The binder covers a mostly helical surface of ribonuclease VapC from Verrucomicrobiota, where nonpolar side chains lie among polar and charged ones. It is a minibinder of 80 residues. Every structure here is a model, and calculation rather than experiment decides whether a replacement strengthens, weakens or maintains binding.

Target sequence: MIYLPDTNVFSRFLRGGEANEALRDRLSAELPFCRISAIVLSELEYGAAKSGKPAHRERVAQLRRVLPDVAPFDAEAAIYAGNVRAYLATLKPNAQPIGAYDALLAGQALSLGACVVTGNVGEFRRVPGLIVEDW

Starting binder sequence: NDEIIDAIIEEAKEILEFLEEHARRKGLENDPKSRHNIEYVRLFIEFLRKGKGNFNDEDVELIVLMLVHAIEIKQQALAQ

Modelled complex:
């Protein structure tokens, strides 16, 4: 099983601290099965660049050293992501729109048969066939 | 850090040999949990070999957590 943690999960993993100890333990135990989504990498790089803090750049650099196999966003991922958005658009009018990056990540995970790891379980579980875990 | 990484690689290799023999002895070659645990240790060793020479102290802290998990896998198998 391939795991694709979302941006918040990786941010919490890298920040650490007592509140994130359980996440850090679980993610380290699954780390060989994790990939950085290229979508998530772009968000992490944006956050580090925007902050201007060398420590934030180093956190992203560490993640890339320990997870060197970035999952690319290819044509298959794009097809699934388009279908995810279309499907969710057909739901009841009171359904909130999925975030653009969440739709891309969900589509990528479907194309790979991967599990999305997220604290935003309710949003991702709206996607049919998507495996979602909260760590 | 290379000496520490080498020591961890050797410990992980011993754990892998133990787990493979344990699976064979117990008829667990097709058990999904046993296969997952063996794959974890195989990938961990590969990760260490590929990254050796490039890990800093903070990376080593994470690598130690991964080793602790491998040791826990071995201890669970010994309790069987």
């Amino acid at each position: 099983m391939i795991y694709l943690p979302d941006t918040n999960v990786f941010s919490r993993f890298l920040r650490g601290g007592e509140a994130n100890e359980a996440l850090r333990d679980r993610l380290s135990a699954e780390l060989p099965f994790c990939r950085i989504s290229a979508i998530v990498l772009s968000e992490l790089e944006y956050g580090a660049a925007k902050s201007g803090k060398p420590a934030h750049r180093e956190r992203v650099a560490q993640l890339r050293r320990v997870l060197p196999d970035v999952a690319p966003f290819d044509a298959e991922a794009a097809i699934y992501a388009g279908n995810v958005r279309a499907y969710l658009a057909t739901l009841k009018p009171n359904a909130q729109p999925i975030g653009a990056y969440d739709a891309l990540l969900a589509g990528q995970a479907l194309s790979l048969g991967a599990c999305v790891v997220t604290g935003n379980v309710g949003e991702f579980r709206r996607v049919p066939g998507l495996i979602v875990e909260d760590w | 850090n290379d000496e520490i990484i080498d020591a961890i690689i050797e410990e992980a290799k011993e754990i892998l040999e133990f787990l493979e023999e344990h699976a064979r002895r117990k008829g667990l070659e097709n058990d999904p949990k046993s296969r997952h645990n063996i794959e974890y240790v195989r990938l961990f060793i590969e990760f260490l070999r590929k990254g050796k020479g490039n890990f800093n102290d903070e990376d080593v802290e994470l690598i130690v957590l991964m080793l602790v998990h491998a040791i826990e896998i071995k201890q669970q198998a010994l309790a069987q």

Each mutant is made from the working design, the best so far, and compared with it. Replacements always refer to the binder.

## Mutant 1: F47I

What happens when F47I exchanges an aromatic ring for a branched aliphatic side chain in the binder's second helix? Predicted binding is improved. Phe47 rests against the target's Val66, whereas Ile47 touches both Val66 and Pro32. The more compact shape probably fits better between these nonpolar residues, and the gain comes even though the binder's His36 loses its hydrogen bond to the target's Glu30. F47I enters the working design.

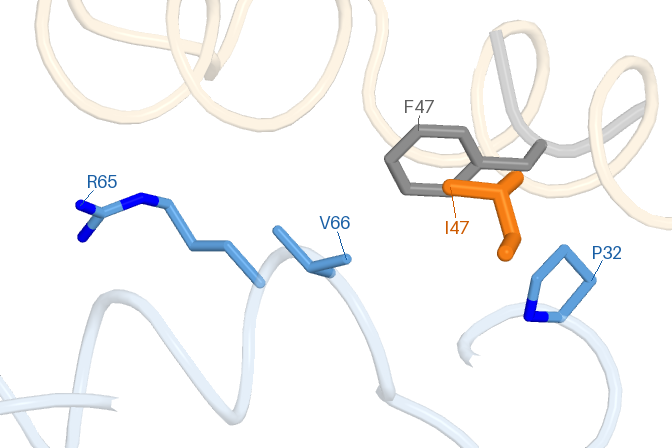
F47I near the target's Pro32, Arg65 and Val66, with the old side chain in gray, the new one in orange and target residues in blue. Throughout, dashed lines are the polar contacts of just the one model drawn; the description keeps to bonds found in a majority of the models.

## Mutant 2: L43W/N54D

How does the binder take L43W/N54D, which enlarges a second-helix residue and adds a negative charge to a loop? It underperforms badly in silico. Leu43 lies against the target's Pro32 and Phe33, while Trp43 keeps Pro32 but trades Phe33 for Arg35. Position 54 only grazes the target's Arg65, whether it is Asn or Asp. Losing the Phe33 contact is a plausible cause, though the two replacements cannot be judged separately.

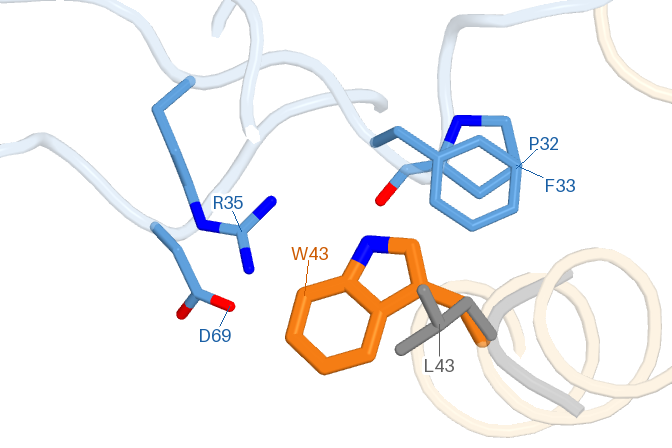
L43W beside the target's Pro32, Phe33, Arg35 and Asp69.

## Mutant 3: F55Y

Does it matter if F55Y adds a hydroxyl to a ring in the binder's loop? Predicted binding is essentially unchanged. Phe55 brushes the target's Arg65 and Val66, and Tyr55 settles more fully against Arg65. Aromatic rings often sit well against arginine, but here the closer contact brings no clear benefit. The working design keeps Phe55.

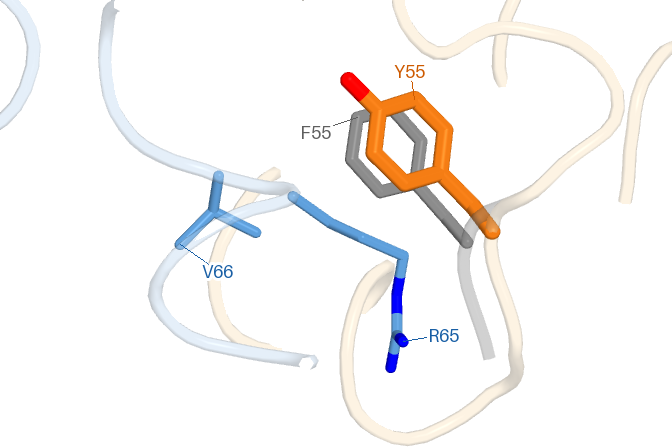
F55Y with the target's Arg65 and Val66.

## Mutant 4: L62F

What does a larger hydrophobic side chain do in the third helix, as in L62F? The mutant comes out behind in the prediction. The binder's Leu62 nestles among the target's Phe13, Leu31 and Val66. Phenylalanine keeps Phe13 but exchanges the other two for Arg24 and Gln62. The rigid ring seems to fit this nonpolar hollow less well and to reach toward more polar neighbors, so leucine stays.

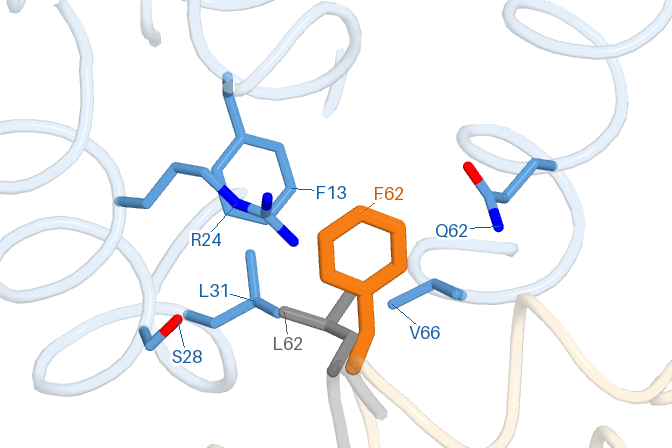
L62F among the target's Phe13, Arg24, Ser28, Leu31, Gln62 and Val66.

## Mutant 5: H36R/F55Y

What if the loop tyrosine is paired with an arginine in the second helix, giving H36R/F55Y? The result is a predicted gain. His36 touches the target's Phe33, and Arg36 preserves that contact while adding a salt bridge to Glu30. Tyr55 again leans on the target's Arg65. Since F55Y alone makes little difference, the gain probably comes from the arginine, whose long, charged side chain can lie along a ring and still reach a carboxylate. Both replacements are carried forward.

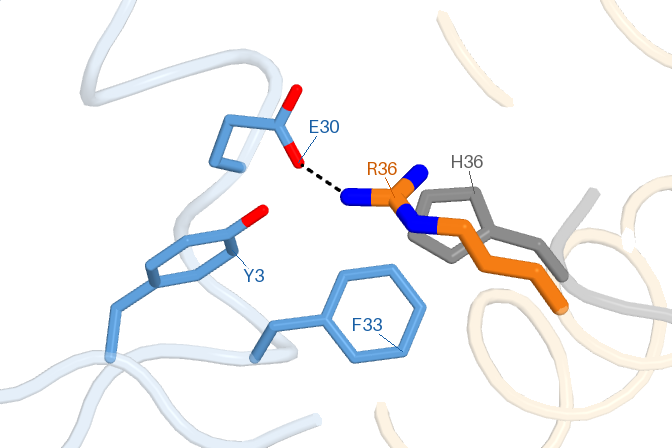
H36R with the target's Tyr3, Glu30 and Phe33.

## Mutant 6: Y40I/D59W

How does Y40I/D59W fare, with a ring removed from the second helix and another added to the third? It is strongly disfavored by the calculation, which cannot place the binder reliably. In the working design, Tyr40 covers the target's Pro32 and Phe33 and hydrogen-bonds to the backbone of Ala29. Asp59 forms a hydrogen bond with the target's Gln62 and a salt bridge with its Arg65. Isoleucine lacks the hydroxyl and tryptophan lacks the charge, so either could be responsible.

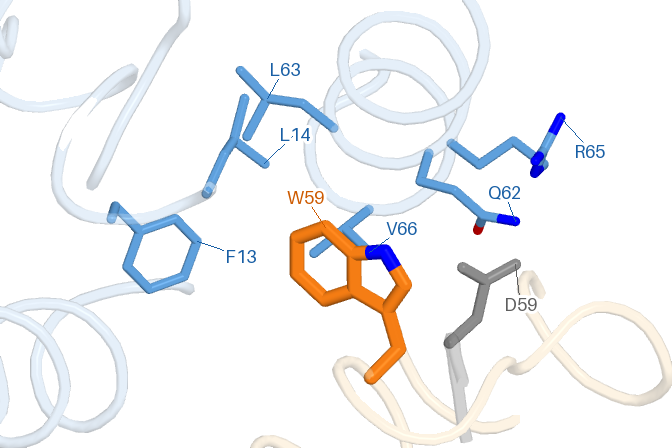
D59W near the target's Phe13, Leu14, Gln62, Leu63, Arg65 and Val66.

## Mutant 7: I47A

Is a smaller side chain still, I47A, enough at position 47? Predicted binding is reduced. In the current model, Ile47 spans the target's Pro32 and Pro68, while alanine reaches only Pro68. Taken with the phenylalanine result, this suggests a space suited to a medium-sized aliphatic group, which a lone methyl leaves partly empty. Ile47 remains.

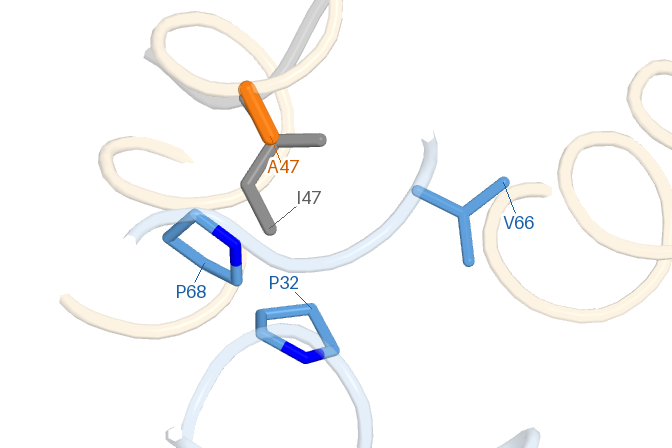
I47A with the target's Pro32, Val66 and Pro68.

## Mutant 8: I47R/L62F

What comes of I47R/L62F, combining a positive charge in the second helix with a ring in the third? The predicted loss is large. Arg47 keeps isoleucine's contacts with the target's Pro32 and Pro68, and adds a salt bridge to Asp69 and hydrogen bonds to the backbone of Leu31, Pro32 and Cys34. Phe62 retains leucine's current neighbors, the target's Phe13, Gln62 and Val66, and also meets Arg24.

These extra contacts do not explain the loss. L62F is already unfavorable alone, and the cost of stripping water from arginine may add to the penalty.

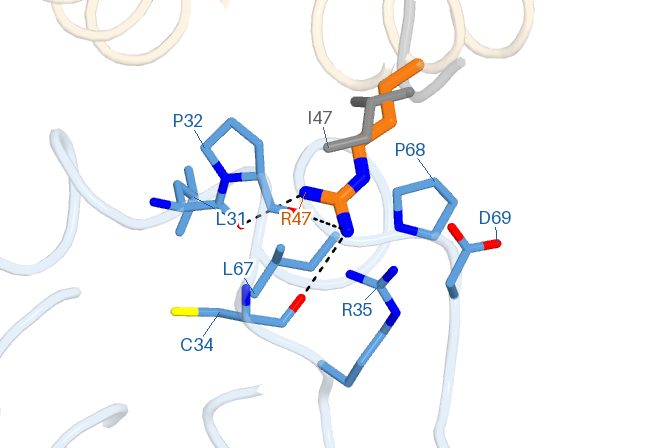
I47R among the target's Leu31, Pro32, Cys34, Arg35, Leu67, Pro68 and Asp69.

## Mutant 9: K50V

What is the effect of K50V, a short nonpolar residue in place of a second-helix lysine? The mutant falls far behind in the prediction. Lys50 runs along the target's Pro68 and ends in a salt bridge with Asp69. Valine still touches the proline but cannot pair with the aspartate, which points to the charge as the valuable feature. The lysine is retained.

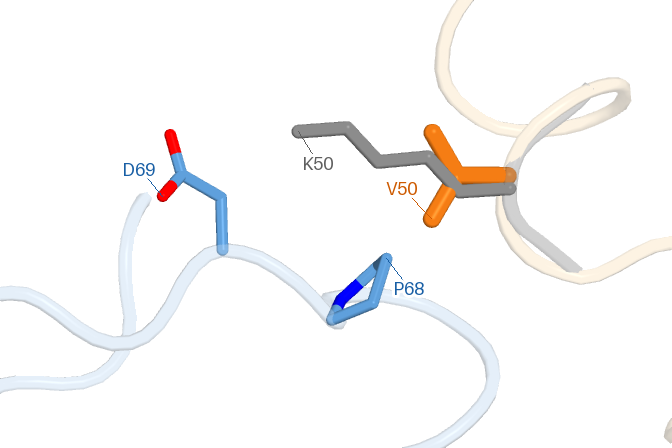
K50V beside the target's Pro68 and Asp69.

## Mutant 10: R36Y/L43I

How does the second helix respond to R36Y/L43I? Predicted binding is sharply reduced, and no dependable model of the complex emerges. Tyrosine cannot reproduce the salt bridge from Arg36 to the target's Glu30. Isoleucine branches closer to the backbone than Leu43 and may sit differently on the target's Pro32 and Phe33. How the loss divides between them is unknown.

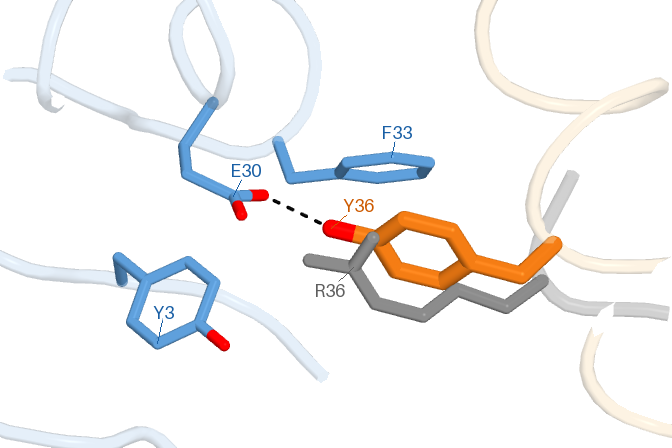
R36Y near the target's Tyr3, Glu30 and Phe33.

## Mutant 11: K50A/D59E

What follows from K50A/D59E, which trims one charged residue and lengthens another? The calculation heavily disfavors it and leaves the binder's position uncertain. Alanine removes the charge that Lys50 offers the target's Asp69. Glutamate keeps the charge of Asp59 but carries it farther out, possibly spoiling the fit to the target's Gln62 and Arg65. Given K50V, losing the lysine might suffice, so this says little about glutamate itself.

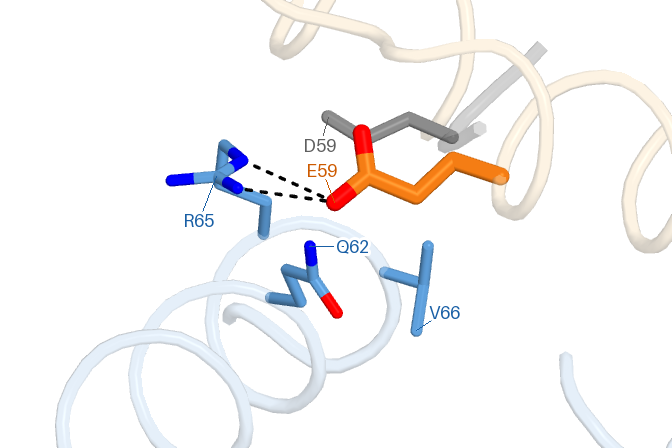
D59E with the target's Gln62, Arg65 and Val66.

## Mutant 12: K50I

Does a somewhat larger nonpolar residue, K50I, behave differently from valine? It too underperforms by a wide margin in silico. Ile50 keeps the contact with the target's Pro68 but gives up the salt bridge to Asp69, and the binder's Tyr55 also comes away from the target's Arg65. Added hydrophobic bulk apparently cannot stand in for the charge pair, and Lys50 stays.

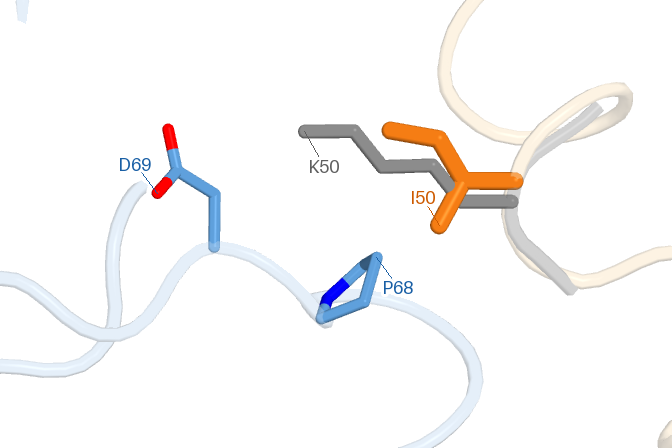
K50I next to the target's Pro68 and Asp69.

## Mutant 13: Y40V/D59H

Where does Y40V/D59H lead, with valine in the second helix and histidine in the third? It brings a steep predicted loss, with no trustworthy binding arrangement. Valine has neither the broad ring that Tyr40 lays over the target's Pro32 and Phe33 nor a hydroxyl for the Ala29 backbone. Histidine can form hydrogen bonds but offers the target's Arg65 no negative charge. Either change, or both, may be the cause.

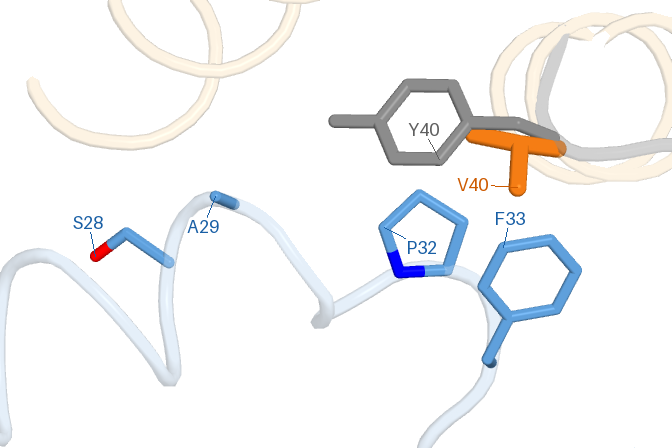
Y40V laid onto the earlier design's pose, with the target's Ser28, Ala29, Pro32 and Phe33.

## Mutant 14: L65V/I73F

What about L65V/I73F, shrinking one nonpolar residue of the third helix and enlarging another? This mutant outperforms the working design in silico. The binder's Val65 touches the target's Ser28 just as Leu65 does, and position 73 has no consistent contact with the target before or after. The contacts therefore leave the gain unexplained. A subtle change in how the helix sits is possible, but neither replacement can be credited alone. Both join the working design.

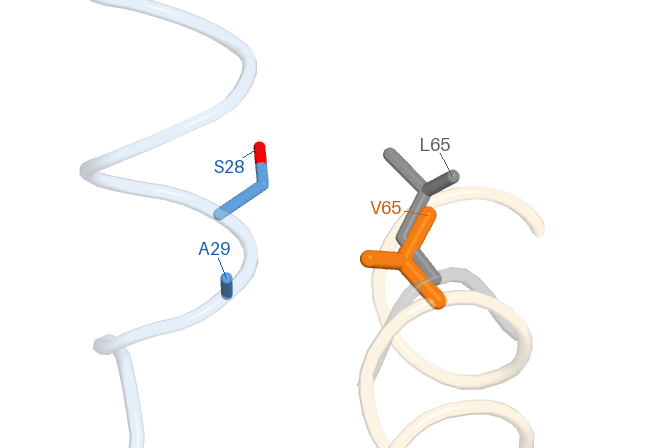
L65V beside the target's Ser28 and Ala29.

## Mutant 15: F44W/V65A

What happens with F44W/V65A, a bigger ring in the second helix and a smaller side chain in the third? Predicted binding drops a long way. Trp44 presses against the target's Pro32, which Phe44 only skims, while Ala65 no longer holds contact with Ser28. Elsewhere, the binder's Tyr40 loses its hydrogen bond to the target's Ala29, Lys50 loses its salt bridge to Asp69, and Leu62 parts from Val66. Such scattered losses suggest that the whole binder shifts, though which replacement moves it is unclear.

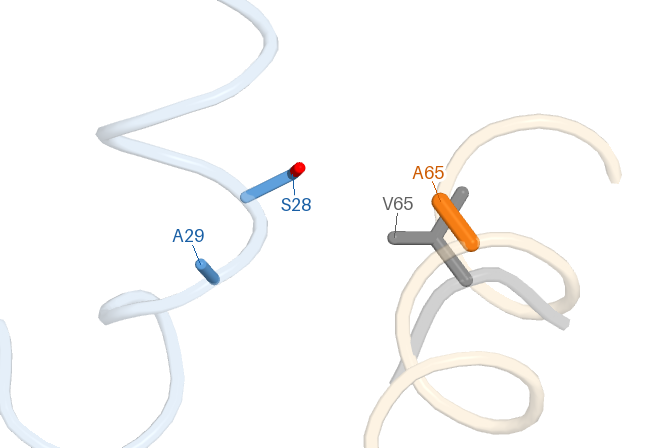
V65A with the target's Ser28 and Ala29.

## Mutant 16: R36I/M66Y

How does R36I/M66Y compare, with isoleucine in the second helix and tyrosine in the third? It comes out far behind in the prediction, and the modelled complex is unreliable. Isoleucine cannot form the salt bridge that Arg36 makes with the target's Glu30. The binder's flexible Met66 fits against the target's Leu31 and Pro32, where a stiff tyrosine ring might be crowded. The pair does not separate these explanations.

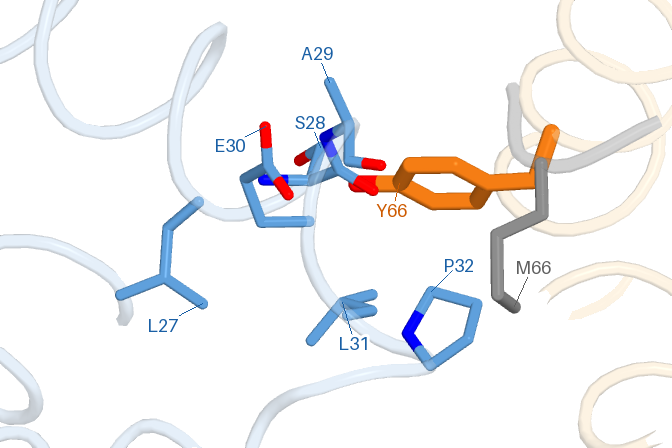
M66Y laid onto the earlier design's pose, near the target's Leu27, Ser28, Ala29, Glu30, Leu31 and Pro32.

## Mutant 17: Y55L/D59T

What does Y55L/D59T do to the loop and the nearby third helix? It is markedly disfavored by the calculation, which finds no convincing placement for the binder. Both original residues engage the target's Arg65, Tyr55 by lying against it and Asp59 through a salt bridge. Leucine removes the ring and threonine the charge, and the hydrogen bond to the target's Gln62 may be lost as well. Weakening the hold on this arginine is a likely reason.

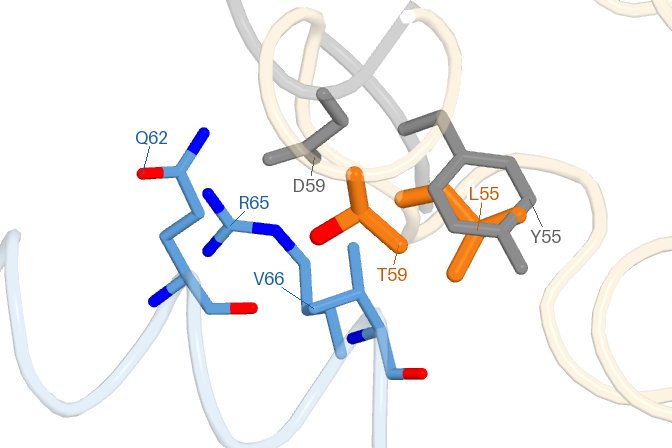
D59T and Y55L laid onto the earlier design's pose, with the target's Gln62, Arg65 and Val66.

## Mutant 18: D59Q

How does a neutral amide serve at position 59, with D59Q made alone? Predicted binding is greatly reduced. Gln59 hydrogen-bonds to the backbone of the target's Gln62 and touches that residue and Val66, but the aspartate's salt bridge to Arg65 is gone. The binder's Tyr55 gains contact with the target's Val66, while Asn56 loses its hydrogen bond to Glu58 and Val65 leaves Ser28. This single replacement gives the clearest sign that a short, negatively charged side chain suits the position, and Asp59 is kept.

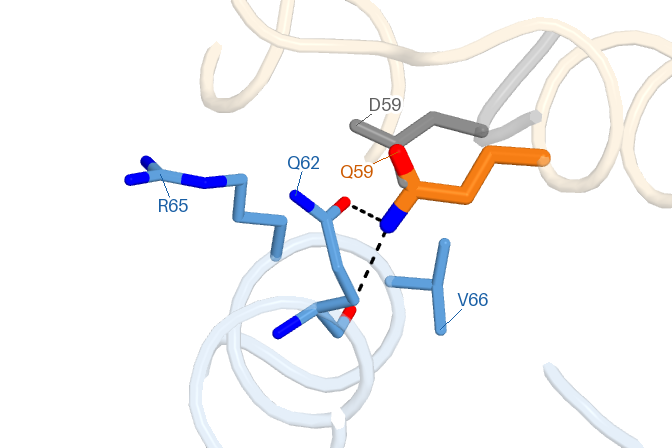
D59Q with the target's Gln62, Arg65 and Val66.

## Mutant 19: R36Y/L43Y

What is the result of putting two tyrosines on the second helix with R36Y/L43Y? The mutant underperforms severely in silico, and its position on the target cannot be trusted. Tyr36 lacks arginine's charge for the target's Glu30, and Tyr43 may be too bulky for leucine's place against Pro32 and Phe33. This agrees with the earlier paired replacements at these positions, although it isolates neither.

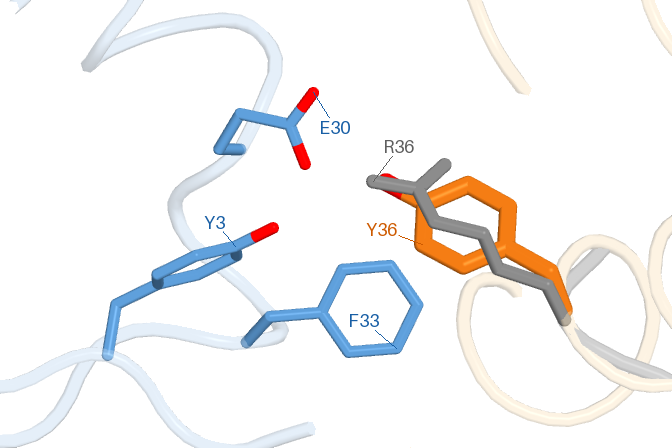
R36Y laid onto the earlier design's pose, with the target's Tyr3, Glu30 and Phe33.

## The resulting design

The best design overall is mutant 14, which carries H36R/F47I/F55Y/L65V/I73F. Its predicted binding is far better than that of the starting binder, and its interface is modelled with confidence.

Final binder sequence: NDEIIDAIIEEAKEILEFLEEHARRKGLENDPKSRRNIEYVRLFIEILRKGKGNYNDEDVELIVVMLVHAIEFKQQALAQ

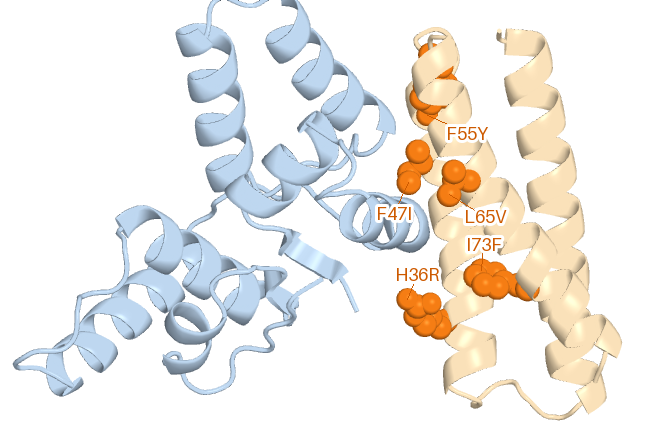
The whole final complex, with the target in pale blue, the binder in pale orange and the side chains that differ from the start as orange spheres.

## What this target wants

The predictions favor a closely fitted nonpolar center, covering the target's Phe13, Leu31, Pro32, Phe33, Val66 and Pro68. On the binder, medium-sized aliphatic residues suit it: isoleucine does better than phenylalanine or alanine at 47, and leucine does better than phenylalanine at 62. Leu43, Met66 and Tyr40, with its hydrogen bond to the target's Ala29 backbone, also look worth keeping, though they are replaced only in pairs.

Around that center, the calculations favor complementary charges. The binder's Lys50 pairs with the target's Asp69, its Asp59 with Arg65, and its Arg36 with Glu30. Single replacements support the first two most directly. Binder position 55 accepts phenylalanine or tyrosine about equally, and Val65 and Phe73 are favored together for reasons the contacts do not reveal.

The predictions argue against neutralizing those charges, crowding the center with larger rings, or trimming side chains until they no longer reach the target. They also caution against judging a replacement by its new contacts alone, since a mutant can add contacts and still lose predicted binding.